Editing a helical minibinder against a Halorubellus luciferase family protein

Target, a luciferase family protein from Halorubellus (possibly one domain of it): MVRDESAASQLAATTALVAAAVEAWPGVIVREHPFGGTAFFLGTREFGHVHRSGLLDVNYNRSVRDALVAAGRTGRHSVHPDSGWTSYRIRDPSDVDGAVWLLRLSYLATAITLSRTQTGRRALATLDLDAELDALDAPAPVTERYRQRARNLGLAA

Starting binder: MSEDDLDEFEDYMDVFEGMLKYYTSMFIEFAKEGNVKSMEIILEWMIELFEEFEEFLEELSRR

Here is the predicted structure of the unmutated complex.
Amino acid sequence: MVRDESAASQLAATTALVAAAVEAWPGVIVREHPFGGTAFFLGTREFGHVHRSGLLDVNYNRSVRDALVAAGRTGRHSVHPDSGWTSYRIRDPSDVDGAVWLLRLSYLATAITLSRTQTGRRALATLDLDAELDALDAPAPVTERYRQRARNLGLAA
Amino acid sequence: MSEDDLDEFEDYMDVFEGMLKYYTSMFIEFAKEGNVKSMEIILEWMIELFEEFEEFLEELSRR
């Protein structure tokens, strides 16, 4: 079944591209996920994981999750719909940019959350948070929440 | 505790609660499967999550 092997190889290559992009971010640690696939950590805080099936779970504050779902950028986690976890289906290379975008948004929030720790400070020191948020161009409620959090913590925003 | 500290705590706890619920759910599923190795991995991740929480509380209390 050449077509089936080619599709499975393409999916594996696609998820590897996402993982390679994310692994390059300051402070990111990549671990094997217990359900299979790859988990992304900033220090000891997991902010997302991708299953071998291409299902990408990314974690946010619940209000951010709501805004991203309302904007059609991702979906609610089917098992944990009362949490800030989201699910995004990676099917082919056209999904890479959306997947990385979702993970970057969560990574930034995670760095802000950990800003009092050495891990978060080191990550934030490599970033122009204002420029990062401008480039992501997330829905206005999401961007404003991130900027408000940064201001409250005395971070450059 | 200042208003900004309370907001920071609430933001932290919102995500922390979701993480803990997910990890607990995974732990229970691995227990049902008898997958002890994966249970140990998730337990380690839960321990790390609580160690991070302790560090956060210590840093918050220094203000």
């Amino acid at each position: 079944m050449v077509r089936d092997e080619s599709a499975a190889s393409q999916l594996a290559a696609t998820t590897a591209l996402v993982a390679a992009a994310v692994e390059a971010w300051p402070g990111v640690i990549v671990r094997e996920h217990p359900f299979g696939g790859t988990a992304f950590f900033l220090g000891t805080r997991e902010f997302g994981h991708v299953h071998r099936s291409g299902l990408l779970d990314v974690n946010y504050n619940r209000s951010v999750r709501d805004a991203l779902v309302a904007a059609g950028r991702t979906g609610r986690h089917s098992v944990h719909p009362d949490s800030g976890w989201t699910s995004y289906r990676i099917r082919d290379p056209s999904d890479v940019d959306g997947a990385v975008w979702l993970l970057r948004l969560s990574y930034l929030a995670t760095a802000i959350t950990l800003s009092r720790t050495q891990t978060g400070r080191r990550a934030l020191a490599t970033l122009d948070l204002d420029a990062e948020l401008d480039a992501l161009d997330a829905p206005a409620p999401v961007t404003e929440r991130y900027r408000q959090r940064a201001r409250n913590l005395g971070l450059a925003a | 505790m200042s208003e900004d500290d309370l907001d920071e705590f609430e933001d932290y706890m919102d995500v922390f609660e979701g993480m803990l619920k997910y990890y607990t759910s995974m732990f229970i599923e691995f227990a049902k499967e008898g997958n002890v190795k994966s249970m140990e991995i998730i337990l380690e991740w839960m321990i790390e999550l609580f160690e991070e929480f302790e560090e956060f509380l210590e840093e918050l209390s220094r203000r």

The site combined a face of the target's strands (including R31, H33, F41, R45, E46, H49, D57 and W85), nearby loops (P34, F35, N61, H77, H80 and R116) and helical residues such as R62, T113, R145 and R149. The binder laid two helices across it. Nothing here was made or assayed, so all structures and binding outcomes are predictions. Each round was compared with the running best, initially the starting design.

Round 1. D5->A + Y12->Q + S25->T + E59->I left predicted binding about the same. In helix 1, A5 gave up the salt bridge to target R116, Q12 traded tyrosine's hydrogen bond to target R45 for one to T113, and T25 settled against target H80. In helix 2, I59 still touched R116 but lost a backbone hydrogen bond to it. Binder D7 and E8 picked up polar contacts with the target, so gains may have offset losses. The edits were not kept.

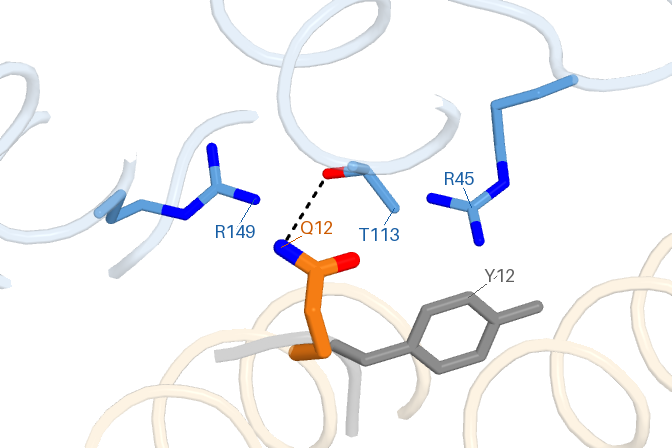
Y12->Q with target R45, T113 and R149, showing the old side chain in gray, the new one in orange and target residues in blue. Each close-up shows one of several predicted models, with close polar atoms joined by dashes; some don't hold up in repeat predictions, and the text doesn't count them.

Round 2. With D5->A + E8->R + F30->Y + E52->V, computed binding barely moved. Binder positions 5 and 8 both lost their salt bridges to target R116, and R8 put a positive charge beside that arginine. Y30, in helix 1, covered target P34 and F35 as phenylalanine had. V52, in helix 2, dropped the salt bridge to target R45 and lay against T44 and L114. These particular ion pairs seemed dispensable, at least in this combination. The starting design stayed in place.

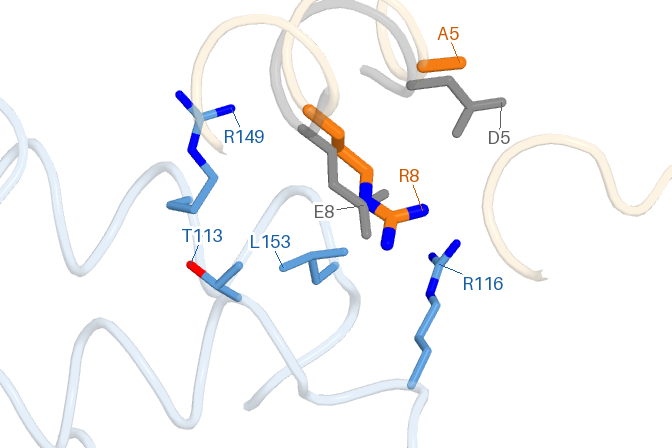
E8->R and D5->A with target T113, R116, R149 and L153.

Round 3. L6->R made no real difference to predicted binding. Neither leucine nor arginine at this helix 1 position held a steady contact with the target, which probably explains why such a large change in chemistry mattered so little. It was not carried forward.

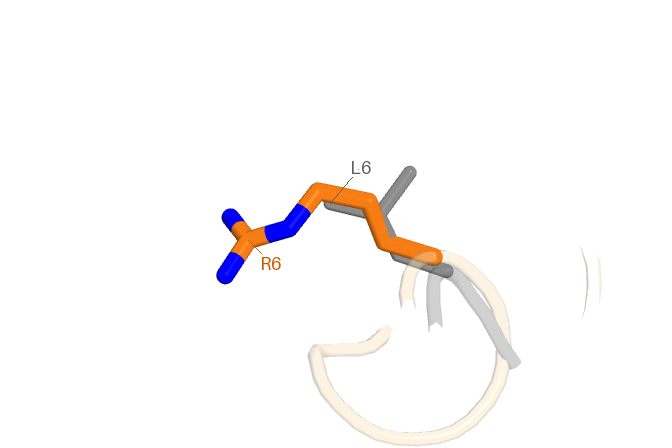
L6->R, with no target residue near enough to draw.

Round 4. After E8->D, computed binding was essentially unchanged. The shorter acid no longer packed against target R116 and L153, but it kept the salt bridge to R116 and added one to R149. Binder D7 also engaged target R145 and N152. Aspartate appeared to be a fair substitute among these arginines, and the running best remained the same.

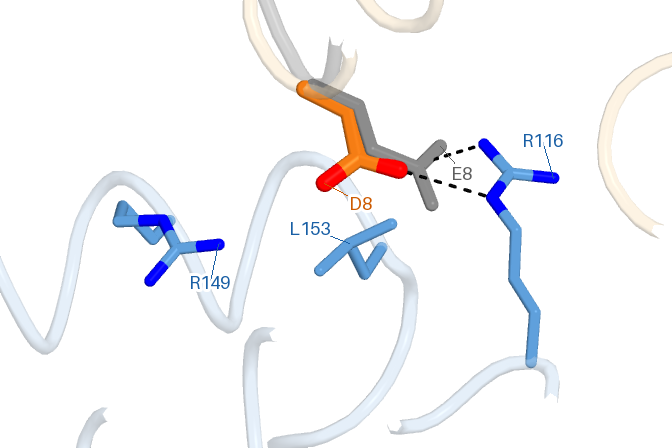
E8->D with target R116, R149 and L153.

Round 5. Y23->H + S38->F + I41->L + E52->M sent computed binding sharply down. H23, in helix 1, hardly reached target E46, to which tyrosine had hydrogen-bonded. In helix 2, F38 gained contact with target P34 and F35, L41 stayed on P34, and M52 lost the salt bridge to target R45. Binder M26 came away from P34 and F35, and M19 from target W85. Round 2 had tolerated similar losses at positions 26 and 52, making the E46 hydrogen bond a reasonable suspect, though nothing isolated it. The set was dropped.

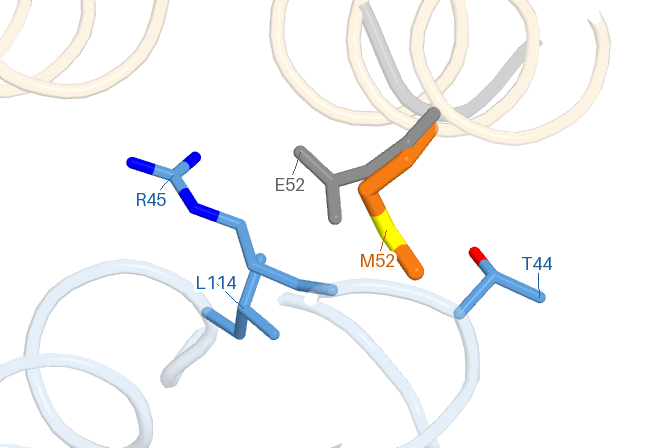
E52->M with target T44, R45 and L114.

Round 6. Predicted binding was weaker with E8->Y + D14->E + I42->L + E52->T. Y8 exchanged its salt bridge for broader packing and a hydrogen bond to the backbone of target T113. E14, in helix 1, preserved aspartate's contacts with target N61 and R62. In helix 2, L42 lost its hold on target P34, while T52 hydrogen-bonded to T44 in place of the contacts with R45 and L114. The tyrosine's extra contacts evidently did not rescue the combination, and none of it was kept.

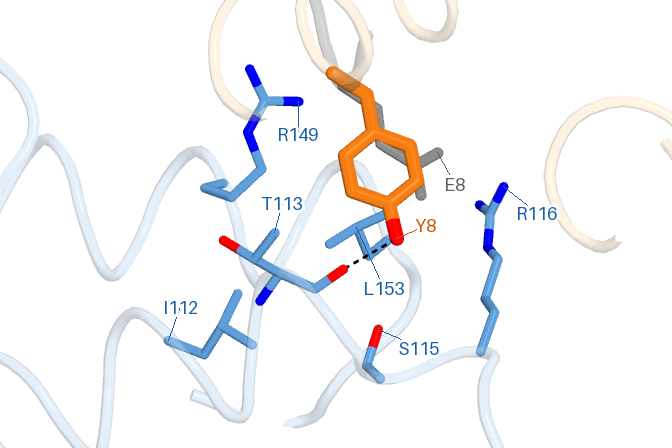
E8->Y with target I112, T113, S115, R116, R149 and L153.

Round 7. D4->E + D14->I + S25->R + M26->K, all in helix 1, gave much weaker predicted binding. Binder D14 had hydrogen-bonded to target N61 and the R62 backbone and formed a salt bridge with R62. Isoleucine has no polar group for those jobs and made no lasting contact. K26 only grazed target F35 and H80, whereas methionine had nestled against H33, P34 and F35. E4 drifted from target N152, and R25 leaned on H80. The chemical mismatches at 14 and 26 were both plausible causes, and the variant was discarded.

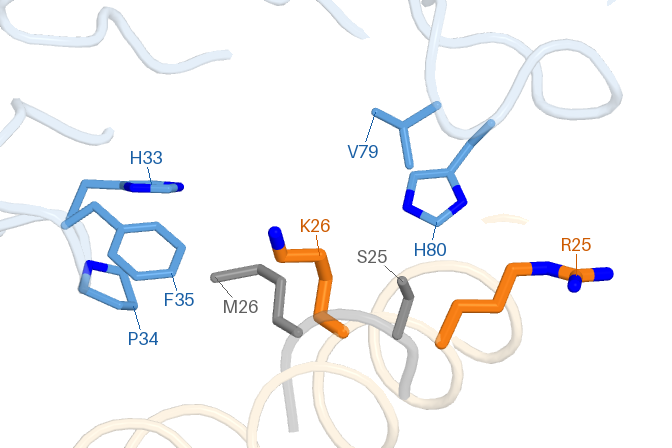
M26->K and S25->R with target H33, P34, F35, V79 and H80.

Round 8. Computed binding went down steeply with D5->I + Y22->F + Y23->F + E48->D. F22, in helix 1, still packed against target H49, H77, H80 and W85, but without a hydroxyl it could not hydrogen-bond to H49, D57 or H77. F23 likewise lost the bond to target E46. I5 gave up its salt bridge to target R116, as alanine had without apparent harm, and D48 in helix 2 lost its bridge to target R31. A likely reading is that these polar target residues needed the tyrosine hydroxyls as partners. The edits were set aside.

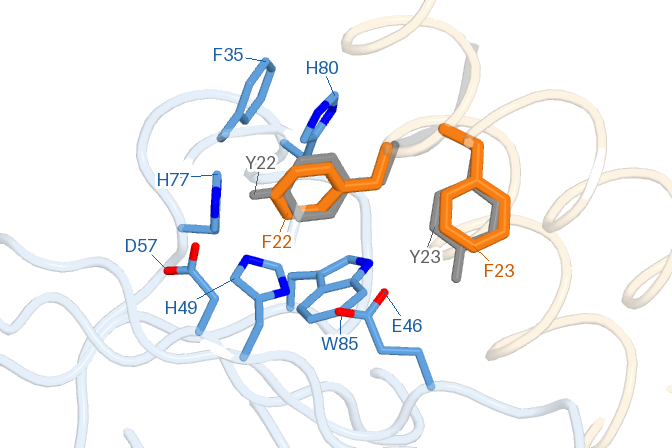
Y22->F and Y23->F with target F35, E46, H49, D57, H77, H80 and W85.

Round 9. E8->K on its own weakened predicted binding and was not kept. Lysine still touched target L153, but the salt bridge to R116 became a close approach of like charges, and binder D4 left target N152. Repulsion may have contributed. However, arginine at this position had been tolerated alongside other edits in round 2, so charge alone was not a complete explanation.

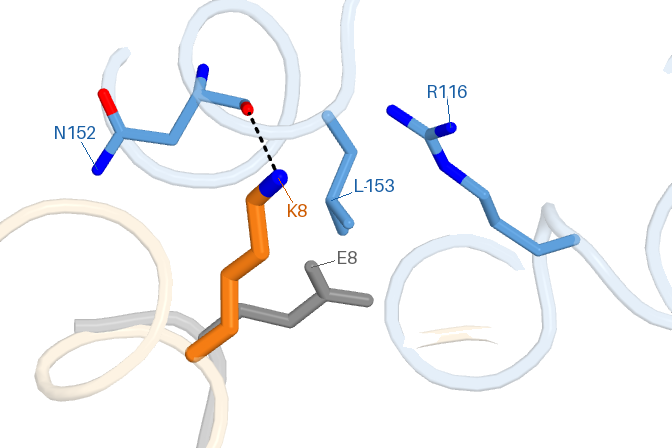
E8->K with target R116, N152 and L153.

Round 10. E48->D alone kept computed binding roughly level. The shorter side chain stayed on target T44 but lost the salt bridge to R31, and binder W45 also lost contact with R31. That bridge therefore looked expendable, which pointed further toward the tyrosine edits as the trouble in round 8. The running best did not change.

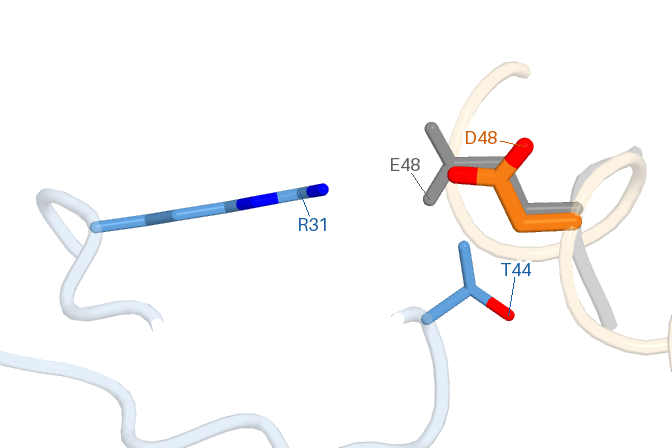
E48->D with target R31 and T44.

Round 11. For D7->H + Y12->H + D14->E + M26->W, computed binding went down. H7 only brushed target N152, like the aspartate before it, and H12 retained tyrosine's contacts with target R45 and T113. E14 kept its polar bonds and added a salt bridge to target R145, but stopped packing on N61. The bulkier W26 touched target H33 and F35 without P34. These modest shifts did not clearly explain the decline. D14->E had also been in round 6, though never tested alone. The set was left behind.

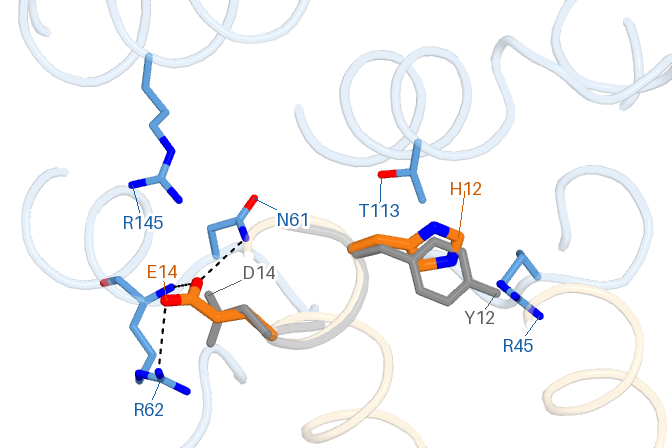
D14->E and Y12->H with target R45, N61, R62, T113 and R145.

Round 12. E59->D made predicted binding stronger. Near the end of helix 2, the shorter acid remained against target R116, although the backbone hydrogen bond was gone. At the start of helix 1, binder D7 gained a salt bridge to target R145, and both D7 and E8 hydrogen-bonded to N152. The same gains had appeared in round 1 without benefit, so the contacts did not fully account for the result. This variant became the running best.

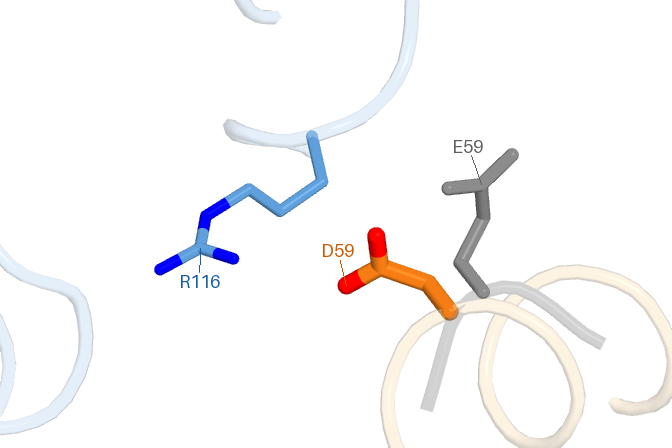
E59->D with target R116.

Round 13. Adding E10->D had little effect on computed binding. Neither acid at this helix 1 position made steady contact with the target. Binder D14 lost its hydrogen bond to target N61 at no evident cost, and the edit was not retained.

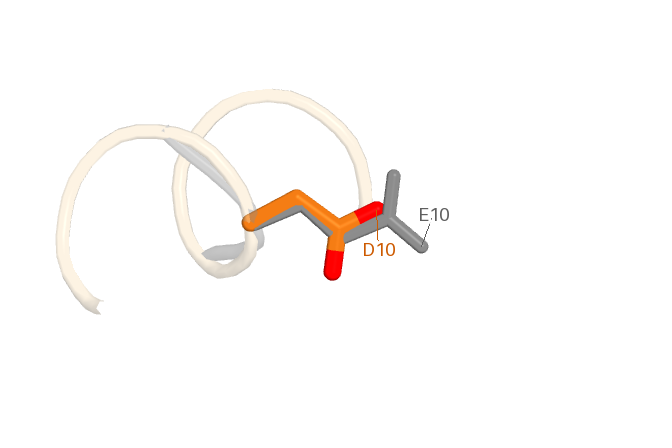
E10->D, with no target residue within drawing range.

Round 14. G18->V + M19->H + Y22->S + W45->K left predicted binding far weaker, and the binder could no longer be placed on the target with confidence. Only the old contacts could be interpreted. Binder G18 had made a backbone hydrogen bond to target W85, where valine might crowd the approach, and M19 had rested on target E46, N59 and W85. Serine could hardly fill Y22's place among the target histidines. Lysine removed the broad ring that binder W45, in helix 2, had laid on target R31, H33, P34 and F41. Any of these changes might have mattered, and all were dropped.

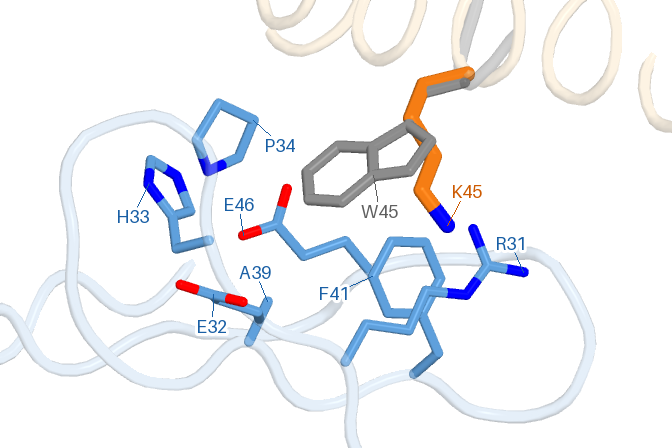
W45->K, laid onto the earlier design's pose, with target R31, E32, H33, P34, A39, F41 and E46.

Round 15. Computed binding went up with D4->K + E8->D + M19->I + S38->K. K4 stayed against target N152, while D8 only skimmed R149 and L153, giving up glutamate's salt bridge and hydrogen bond. I19 remained on target N59 and swapped E46 and W85 for R45. K38, long enough to reach where serine scarcely had, packed on target P34 and hydrogen-bonded to its backbone. Binder Y22 also gained a hydrogen bond to target H51. A closer fit around the loop and strands may have helped, but no single edit could be credited. All four were carried forward with D59.

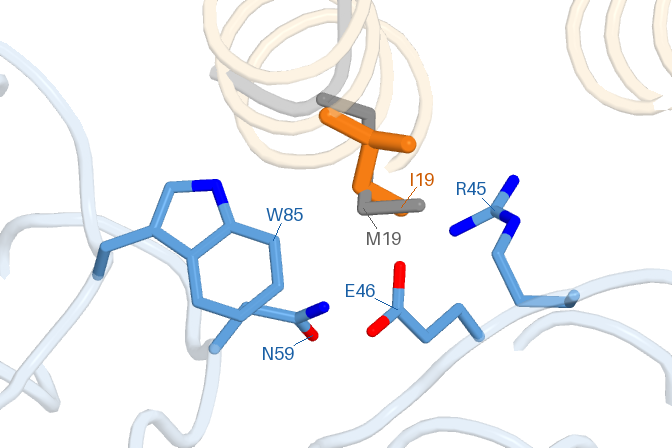
M19->I with target R45, E46, N59 and W85.

Round 16. With D59->Y, predicted binding held about steady. In the running best, binder D59 had a salt bridge to target R116, and tyrosine kept only the packing. Binder F56 moved onto R116 while binder R63 left it, easing a like-charge encounter that may have balanced the lost bridge. Aspartate stayed.

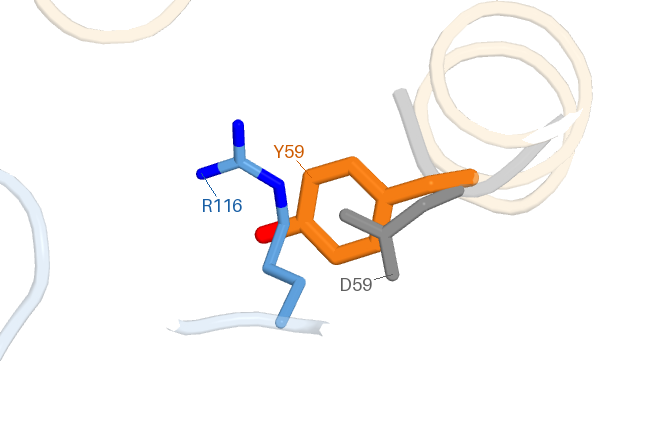
D59->Y with target R116.

The best design overall came from round 15 and carried D4->K + E8->D + M19->I + S38->K + E59->D. Its predicted binding was stronger than that of the start, and its modelled interface was confident.

Final binder: MSEKDLDDFEDYMDVFEGILKYYTSMFIEFAKEGNVKKMEIILEWMIELFEEFEEFLEDLSRR

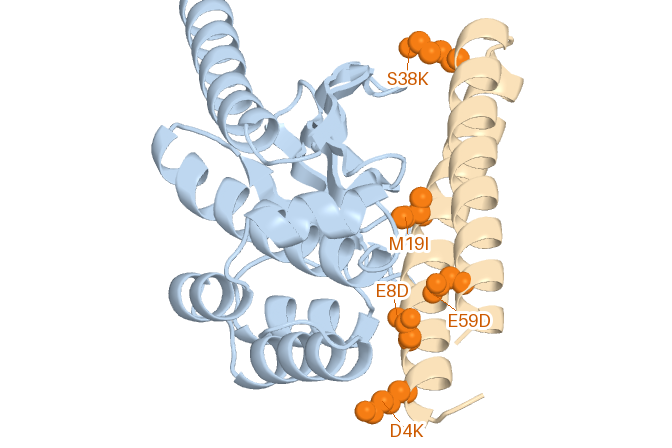
The whole final complex, with the target in pale blue, the binder in pale orange and side chains that differ from the start as orange spheres.

For this target, the predictions favored a central set of ring-bearing and polar binder residues: Y22 hydrogen-bonding to target H49 and D57, Y23 reaching target E46, and W45 covering the strands beside target P34. They also favored keeping glycine at 18 next to target W85, an aliphatic side chain at 19, methionine at 26 against the P34 and F35 loop, and aspartate at 14 for target N61 and R62. That evidence came from combined edits, so the individual contributions remained uncertain.

Binder acids at 7 and 11 paired with target R145 and, for 11, R149. Aspartate at 59 beside target R116 was the only edit to improve computed binding alone, although tyrosine later did about as well. Lysine at 38 offered a backbone hydrogen bond to target P34, while positions 6, 10 and 48 tolerated the single edits tried. The predictions argued against lysine at 8, and against combinations that removed the tyrosine hydroxyls, put a hydrophobe at 14 and a charge at 26, or replaced G18, Y22 and W45 together.